The target was human SPRY domain-containing protein 7.

Target sequence: ATSVLCCLRCCRDGGTGHIPLKEMPAVQLDTQHMGTDVVIVKNGRRICGTGGCLASAPLHQNKSYFEFKIQSTGIWGIGVATQKVNLNQIPLGRDMHSLVMRNDGALYHNNEEKNRLPANSLPQEGDVVGITYDHVELNVYLNGKNMHCPASGIRGTVYPVVYVDDSAILDCQFSEFYHTPPPGFEKILFEQQIF

Starting binder: HKRGTTTKSIDGVTIELVVEEEAEDLYNVDIKIVGKDGKILRAATKAWLDENNRLIFDVTFSHRGKKRKIEAVILVSKQ

Every structure and binding outcome described here was computed rather than measured.

In trial 1, R3→M/S77→L was predicted to bind less tightly than the starting design, which remained the reference. Binder S77 had paired its backbone with target L5, whereas L77 paired with target S3, and binder M3 only grazed target T2. This suggested a slip in strand register, though the loss could not be assigned to either mutation.

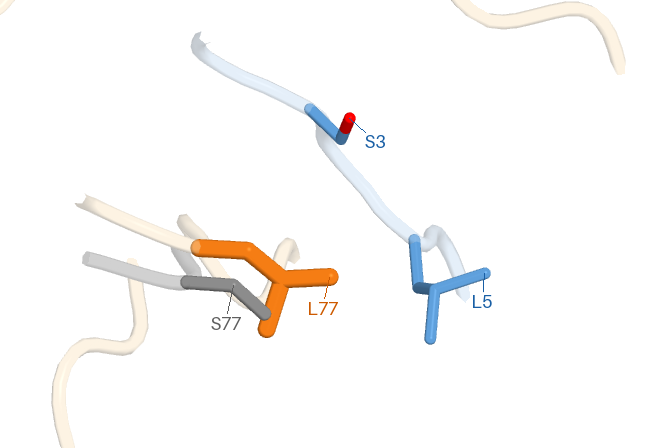
S77→L near target S3 and L5, with the old binder superposed on the new pose, the old side chain gray, the new one orange and target residues blue. In every panel, a dashed line is a polar contact in that particular model; the discussion ignores those that don't recur across predictions.

The modelled complex for trial 2 suggested that K2→S/E71→F left binding about the same. Binder loop residue 2 moved from target V4 to T2. On the binder's sixth strand, position 71 exchanged a salt bridge to target R12 for a backbone hydrogen bond to target R9, so that bridge seemed replaceable.

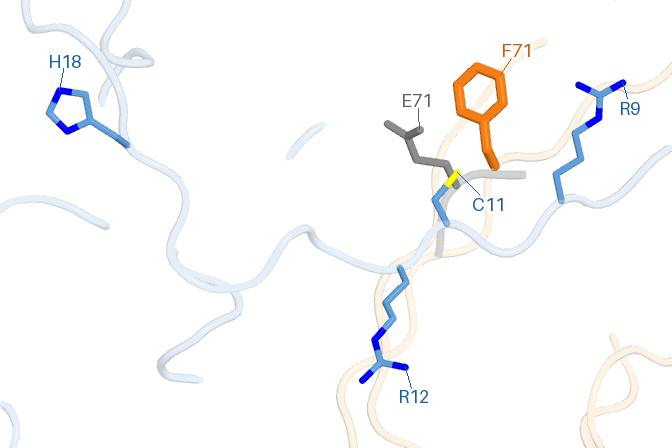
E71→F with target R9, C11, R12 and H18.

In trial 3, T45→V/R68→I sharply decreased predicted affinity. Binder residue 45, on the fourth strand, shifted from target V41 to K42. Binder I68 could not keep the arginine's salt bridge to target D13 and only brushed target C10 and C11. Losing that charge pair may have contributed, even though binder D11 gained a bridge to target R12.

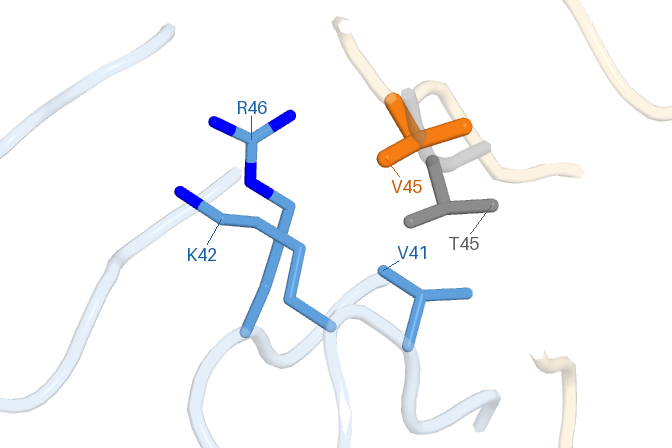
T45→V with target V41, K42 and R46.

With I31→K/Q79→V in trial 4, computed binding appeared greatly diminished. Binder I31 had lain at the edge of target V41, and the terminal Q79 near target T2, S3 and L5. The variant could not be placed reliably, so no new contacts explained the result. A charge at a hydrophobic position on the third strand might have disturbed the binder's fold.

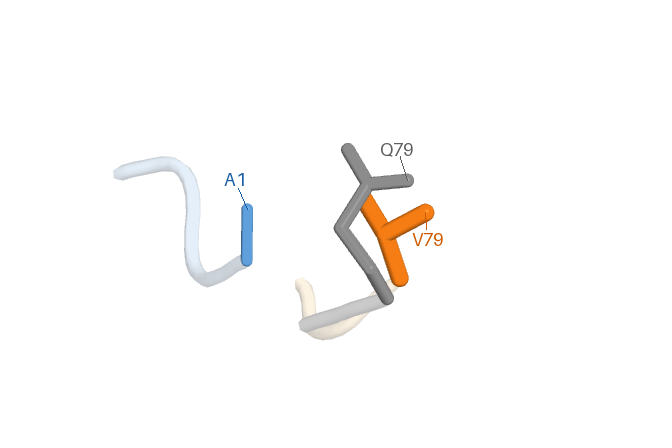
Q79→V near target A1, with the old binder superposed on the new pose.

Against the reference, L41→V/A72→E in trial 5 lost heavily on predicted affinity. Binder L41 had covered target D37 and V39, but the shorter valine reached only V39. Binder E72 pressed closer to target L8 than alanine had and bonded to the target R9 backbone. Meanwhile, binder K39 and A44 lost hydrogen bonds to target T36 and R46, suggesting that the fourth strand had loosened.

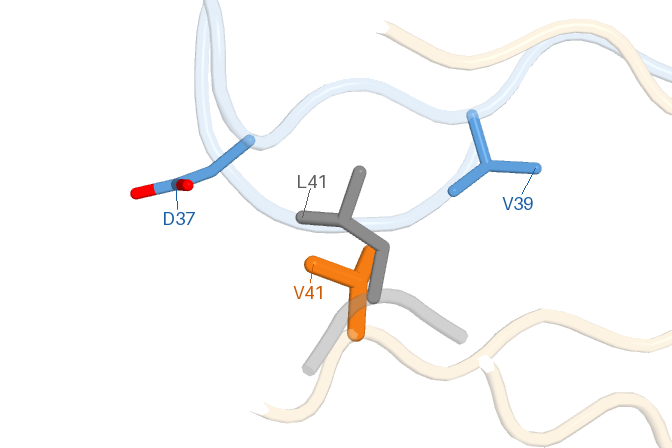
L41→V with target D37 and V39.

Following D11→K/R68→K in trial 6, the binder was expected to bind about as tightly as the reference, and neither mutation was kept. Binder K11 removed an acid from beside target D13 but found no lasting partner. Binder K68 preserved the salt bridge to target D13 and touched target C11, consistent with either basic side chain serving there.

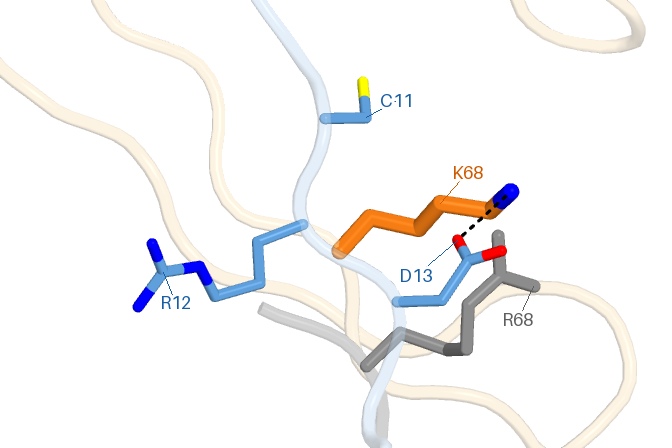
R68→K with target C11, R12 and D13.

Modelling in trial 7 suggested that I33→V/L41→N/V73→Q/V76→F greatly loosened binding. No dependable binding mode emerged. In the reference, binder L41 had rested on target D37 and V39, and binder V73 on target C11, while binder I33 and V76 made only marginal contacts. Replacing two hydrophobic contacts with polar amides was a plausible but unproven cause.

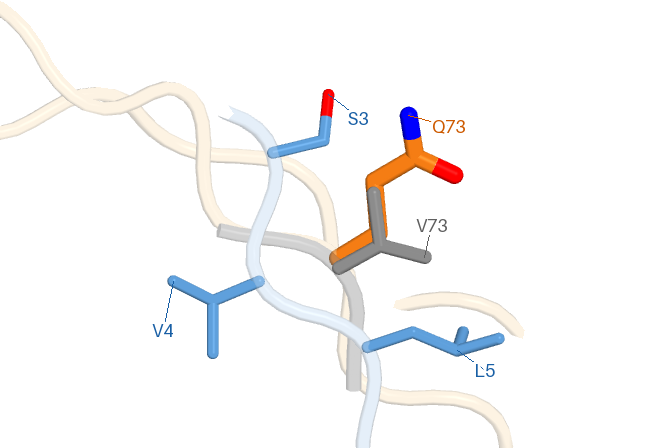
V73→Q near target S3, V4 and L5, with the old binder superposed on the new pose.

In trial 8, T60→H/K69→A increased predicted affinity, and this variant became the reference. On the binder's fifth strand, H60 kept the threonine's contact with target T31 and backbone bond to target I40, and added packing against I40. Binder residue 69 stayed peripheral, skimming target R12 and G15 instead of D13, G14 and N43. Either the extra packing or the removal of a lysine near a target arginine could have helped.

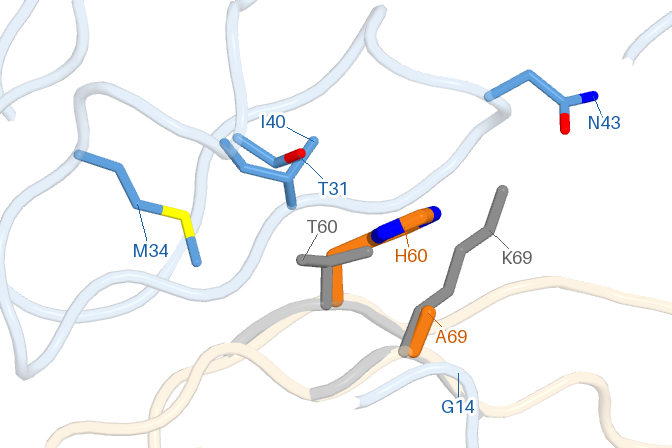
T60→H/K69→A with target G14, T31, M34, I40 and N43.

With T45→F/F61→L/V73→I/K78→T in trial 9, modelled binding appeared much weaker. Binder T45 had sat against target V41, while the other three residues had little or no target contact. The new complex was too uncertain to interpret, although a phenyl ring may have been too bulky at position 45.

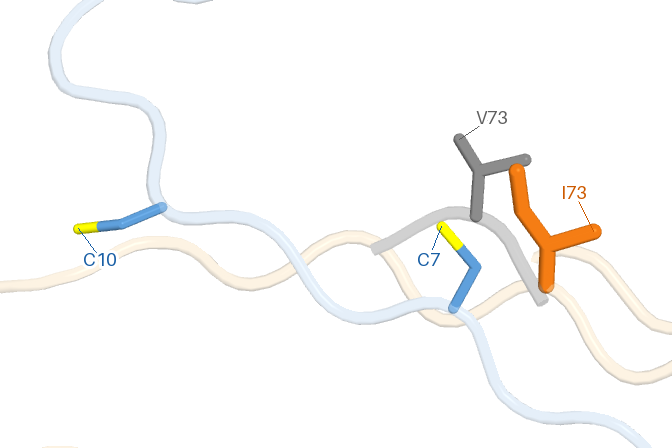
V73→I with target C7 and C10.

The G4→S/T6→F/H60→I/K67→R variant of trial 10 lost to the reference on predicted affinity. The pose shifted, and the binder's first strand let go of target V4, C6 and L8 at positions 4, 6 and 8. Binder I60 kept the backbone bond to target I40 without packing against it, and binder R67 lay across target T31 and M34. The loss of first-strand contacts may have outweighed what was gained.

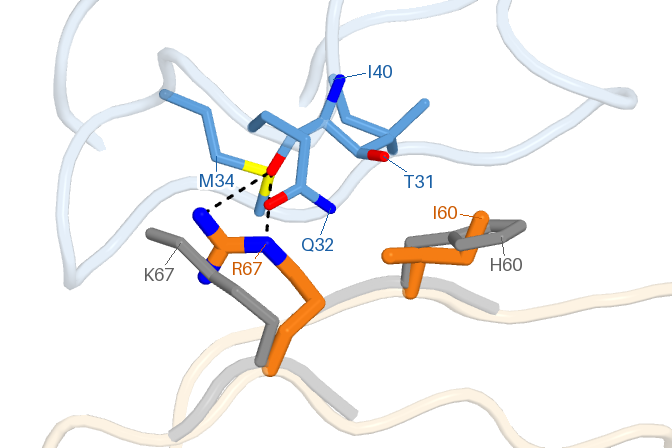
H60→I/K67→R with target T31, Q32, M34 and I40.

After K8→V/H60→V/R68→K/A69→K in trial 11, the binder was predicted to hold the target less tightly. Binder V8 added target C6 to its L8 contact, binder V60 traded packing on target I40 for M34, and binder K69 paired with the target C11 backbone. Unlike in trial 6, binder K68 lost the bridge to target D13. That loss or the return of K69 might have mattered, but neither was isolated.

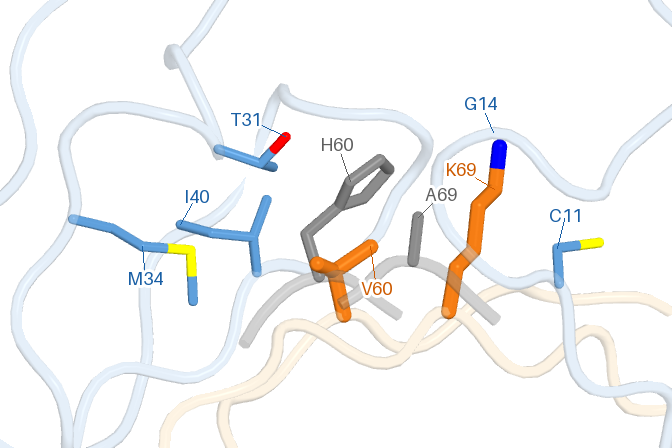
H60→V/A69→K with target C11, G14, T31, M34 and I40.

The model for trial 12 suggested that H60→T/S62→I made little difference to binding, so the reference stood. Binder T60 gave up packing against target I40 but kept the backbone bond. Binder I62 spanned target M34 and T36, where serine had reached only T36. The two effects may have cancelled, or both may have been small.

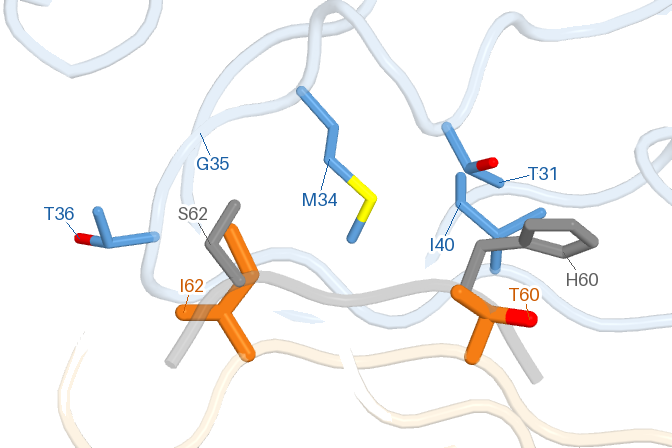
H60→T/S62→I with target T31, M34, G35, T36 and I40.

In trial 13, A44→Q/S77→K did not appreciably alter predicted affinity and was not kept. Binder Q44 retained the backbone hydrogen bond to target R46 and reached target I169, while binder K77 turned a glancing contact with target S3 into backbone pairing. Such bonds need no particular side chain, which may explain the tolerance.

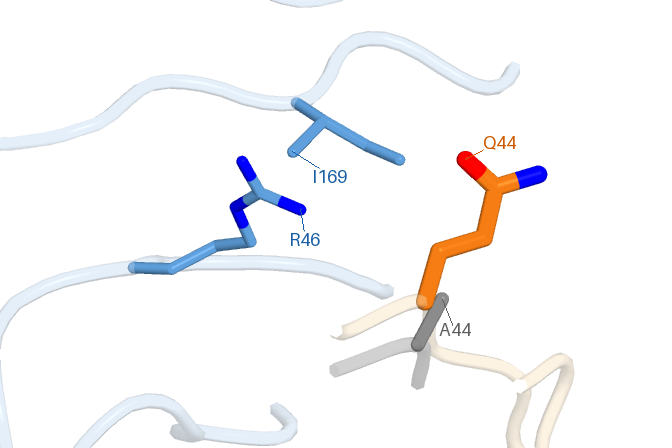
A44→Q with target R46 and I169.

With I15→F/H60→T in trial 14, computed binding appeared diminished. On the binder's second strand, F15 reached target L8, where isoleucine had made no persistent contact, and binder T60 again lost packing against target I40. The contacts did not settle the cause, but the added aromatic contact was not enough to maintain the ranking.

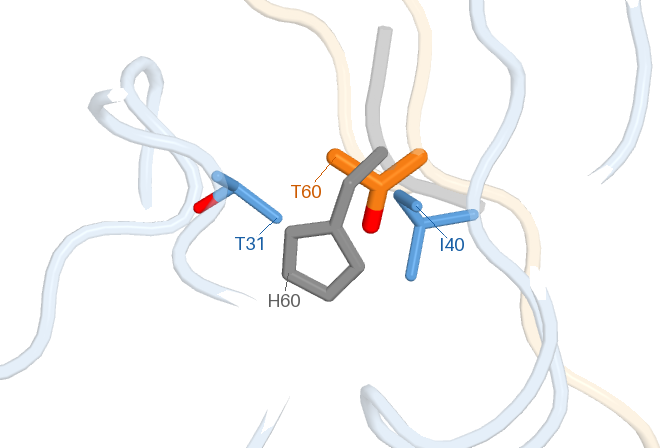
H60→T with target T31 and I40.

In trial 15, H60→I/V73→E tied on predicted affinity, leaving the reference in place. Binder I60 leaned on target T31 and M34 and kept its backbone bond to I40. Binder E73, replacing a valine that had hardly met the target, paired with the target C7 backbone and formed a salt bridge to target R9. The cost of desolvating those charges may have offset their attraction.

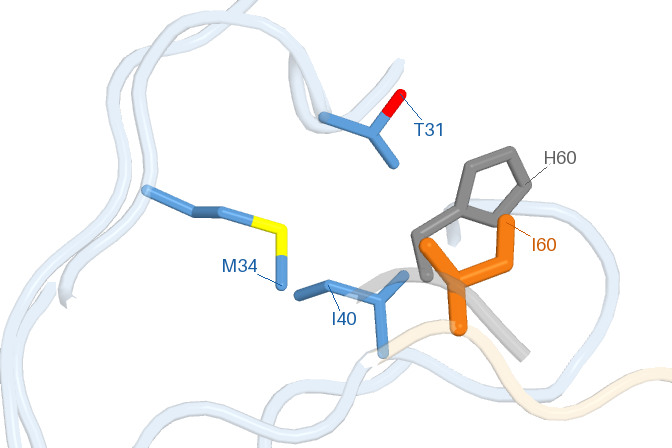
H60→I with target T31, M34 and I40.

Following K46→E/H60→T in trial 16, the binder was predicted to bind more tightly and became the reference. On the fourth strand, binder K46 had had no stable partner, whereas E46 formed salt bridges to target K42 and R46. Binder T60 kept the backbone bond to target I40. Since H60→T had accompanied a tie and a loss before, the charge reversal beside this basic patch was the likelier source of the gain, though it was never tested alone.

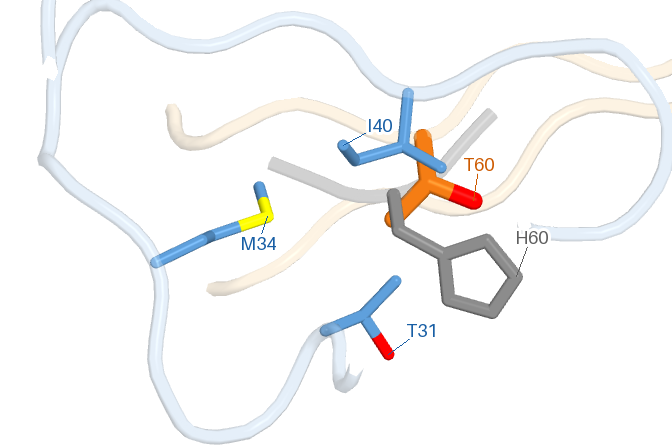
H60→T with target T31, M34 and I40.

The modelled complex for trial 17 suggested that K2→F/D11→E/S62→I/S77→I slightly tightened binding, and all four mutations entered the reference. Binder F2 lay along target T2, S3 and V4, where lysine had met only T2. Binder I62 added target M34, binder I77 kept its backbone pairing with target S3 while resting on L5, and binder E11 merely grazed target C10. Broader hydrophobic coverage probably helped, but no single mutation could be credited.

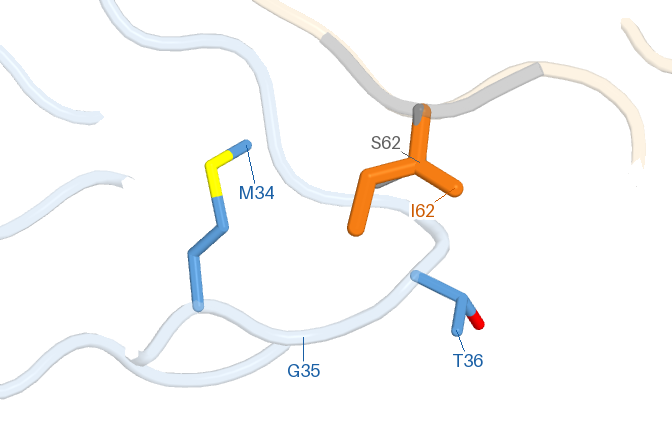
S62→I with target M34, G35 and T36.

In trial 18, D58→Y/I77→V left predicted affinity essentially unaltered and was not carried forward. Binder D58 had touched target K42 and N43 and bonded to the N43 backbone, whereas tyrosine met target C11 and G17. The smaller binder V77 kept its pairing with target S3 but lost L5. New contacts, including a salt bridge from binder E11 to target R12, may have compensated.

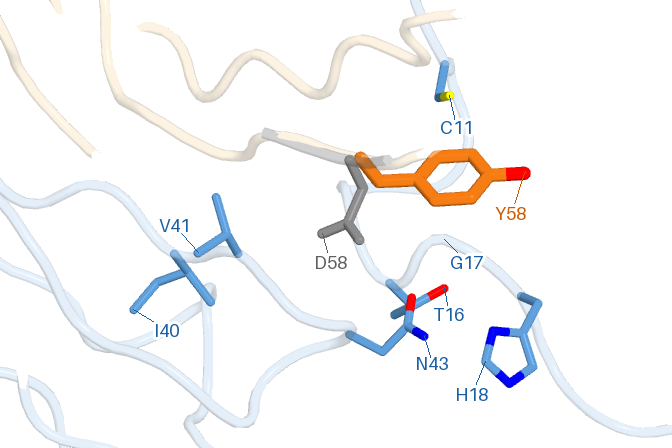
D58→Y with target C11, T16, G17, H18, I40, V41 and N43.

With I56→Q/L75→Y in trial 19, computed binding appeared unaffected, and the reference stayed. Binder position 56 had no steady partner in either form. Binder Y75 kept the backbone bond to target L5 while its packing moved from target L5 to C7, apparently a roughly even exchange.

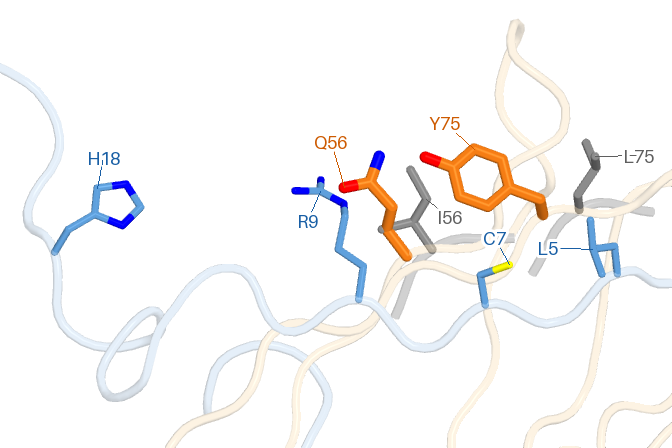
I56→Q/L75→Y with target L5, C7, R9 and H18.

The best design overall was the trial 17 variant, predicted to bind far better than the start and differing from it by K2→F/D11→E/K46→E/S62→I/K69→A/S77→I.

Final binder: HFRGTTTKSIEGVTIELVVEEEAEDLYNVDIKIVGKDGKILRAATEAWLDENNRLIFDVTFIHRGKKRAIEAVILVIKQ

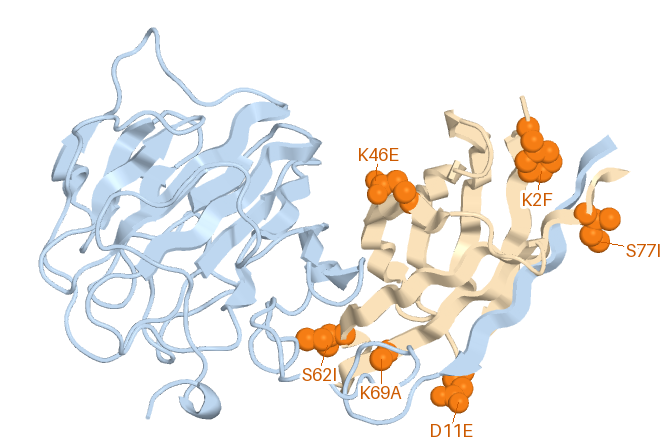
The whole final complex, with the target pale blue, the binder pale orange and side chains that differ from the start shown as orange spheres.

The predictions favored a binder that paired a strand with the target's N-terminal segment. In the confidently modelled final interface, binder A69, E71, V73, L75, I77 and Q79 made backbone bonds to target C11, R9, C7, L5, S3 and A1, respectively. Several of these positions accepted quite different side chains. Alongside them, hydrophobic binder residues F2, I10, I15, I70 and I74 covered target V4, C6, L8 and C10.

On the target stretch from T31 to C48, the models favored nonpolar packing with complementary charges on either side. Binder I33, L41 and A43 gathered around target V39, the compact binder T45 and V59 met target V41, and binder I62 covered target M34 and T36. A basic residue at binder 39 matched target D37, and an acid at binder 46 matched target K42 and R46. Binder position 60 held its backbone bond to target I40 with every side chain tried, and threonine sufficed.

The predictions disfavored variants that shortened binder L41 or made it polar, replaced T45 with valine or phenylalanine, put a charge at I31, or made position 68 hydrophobic. Each of these came with other mutations, so they are best read as changes to avoid rather than proven causes.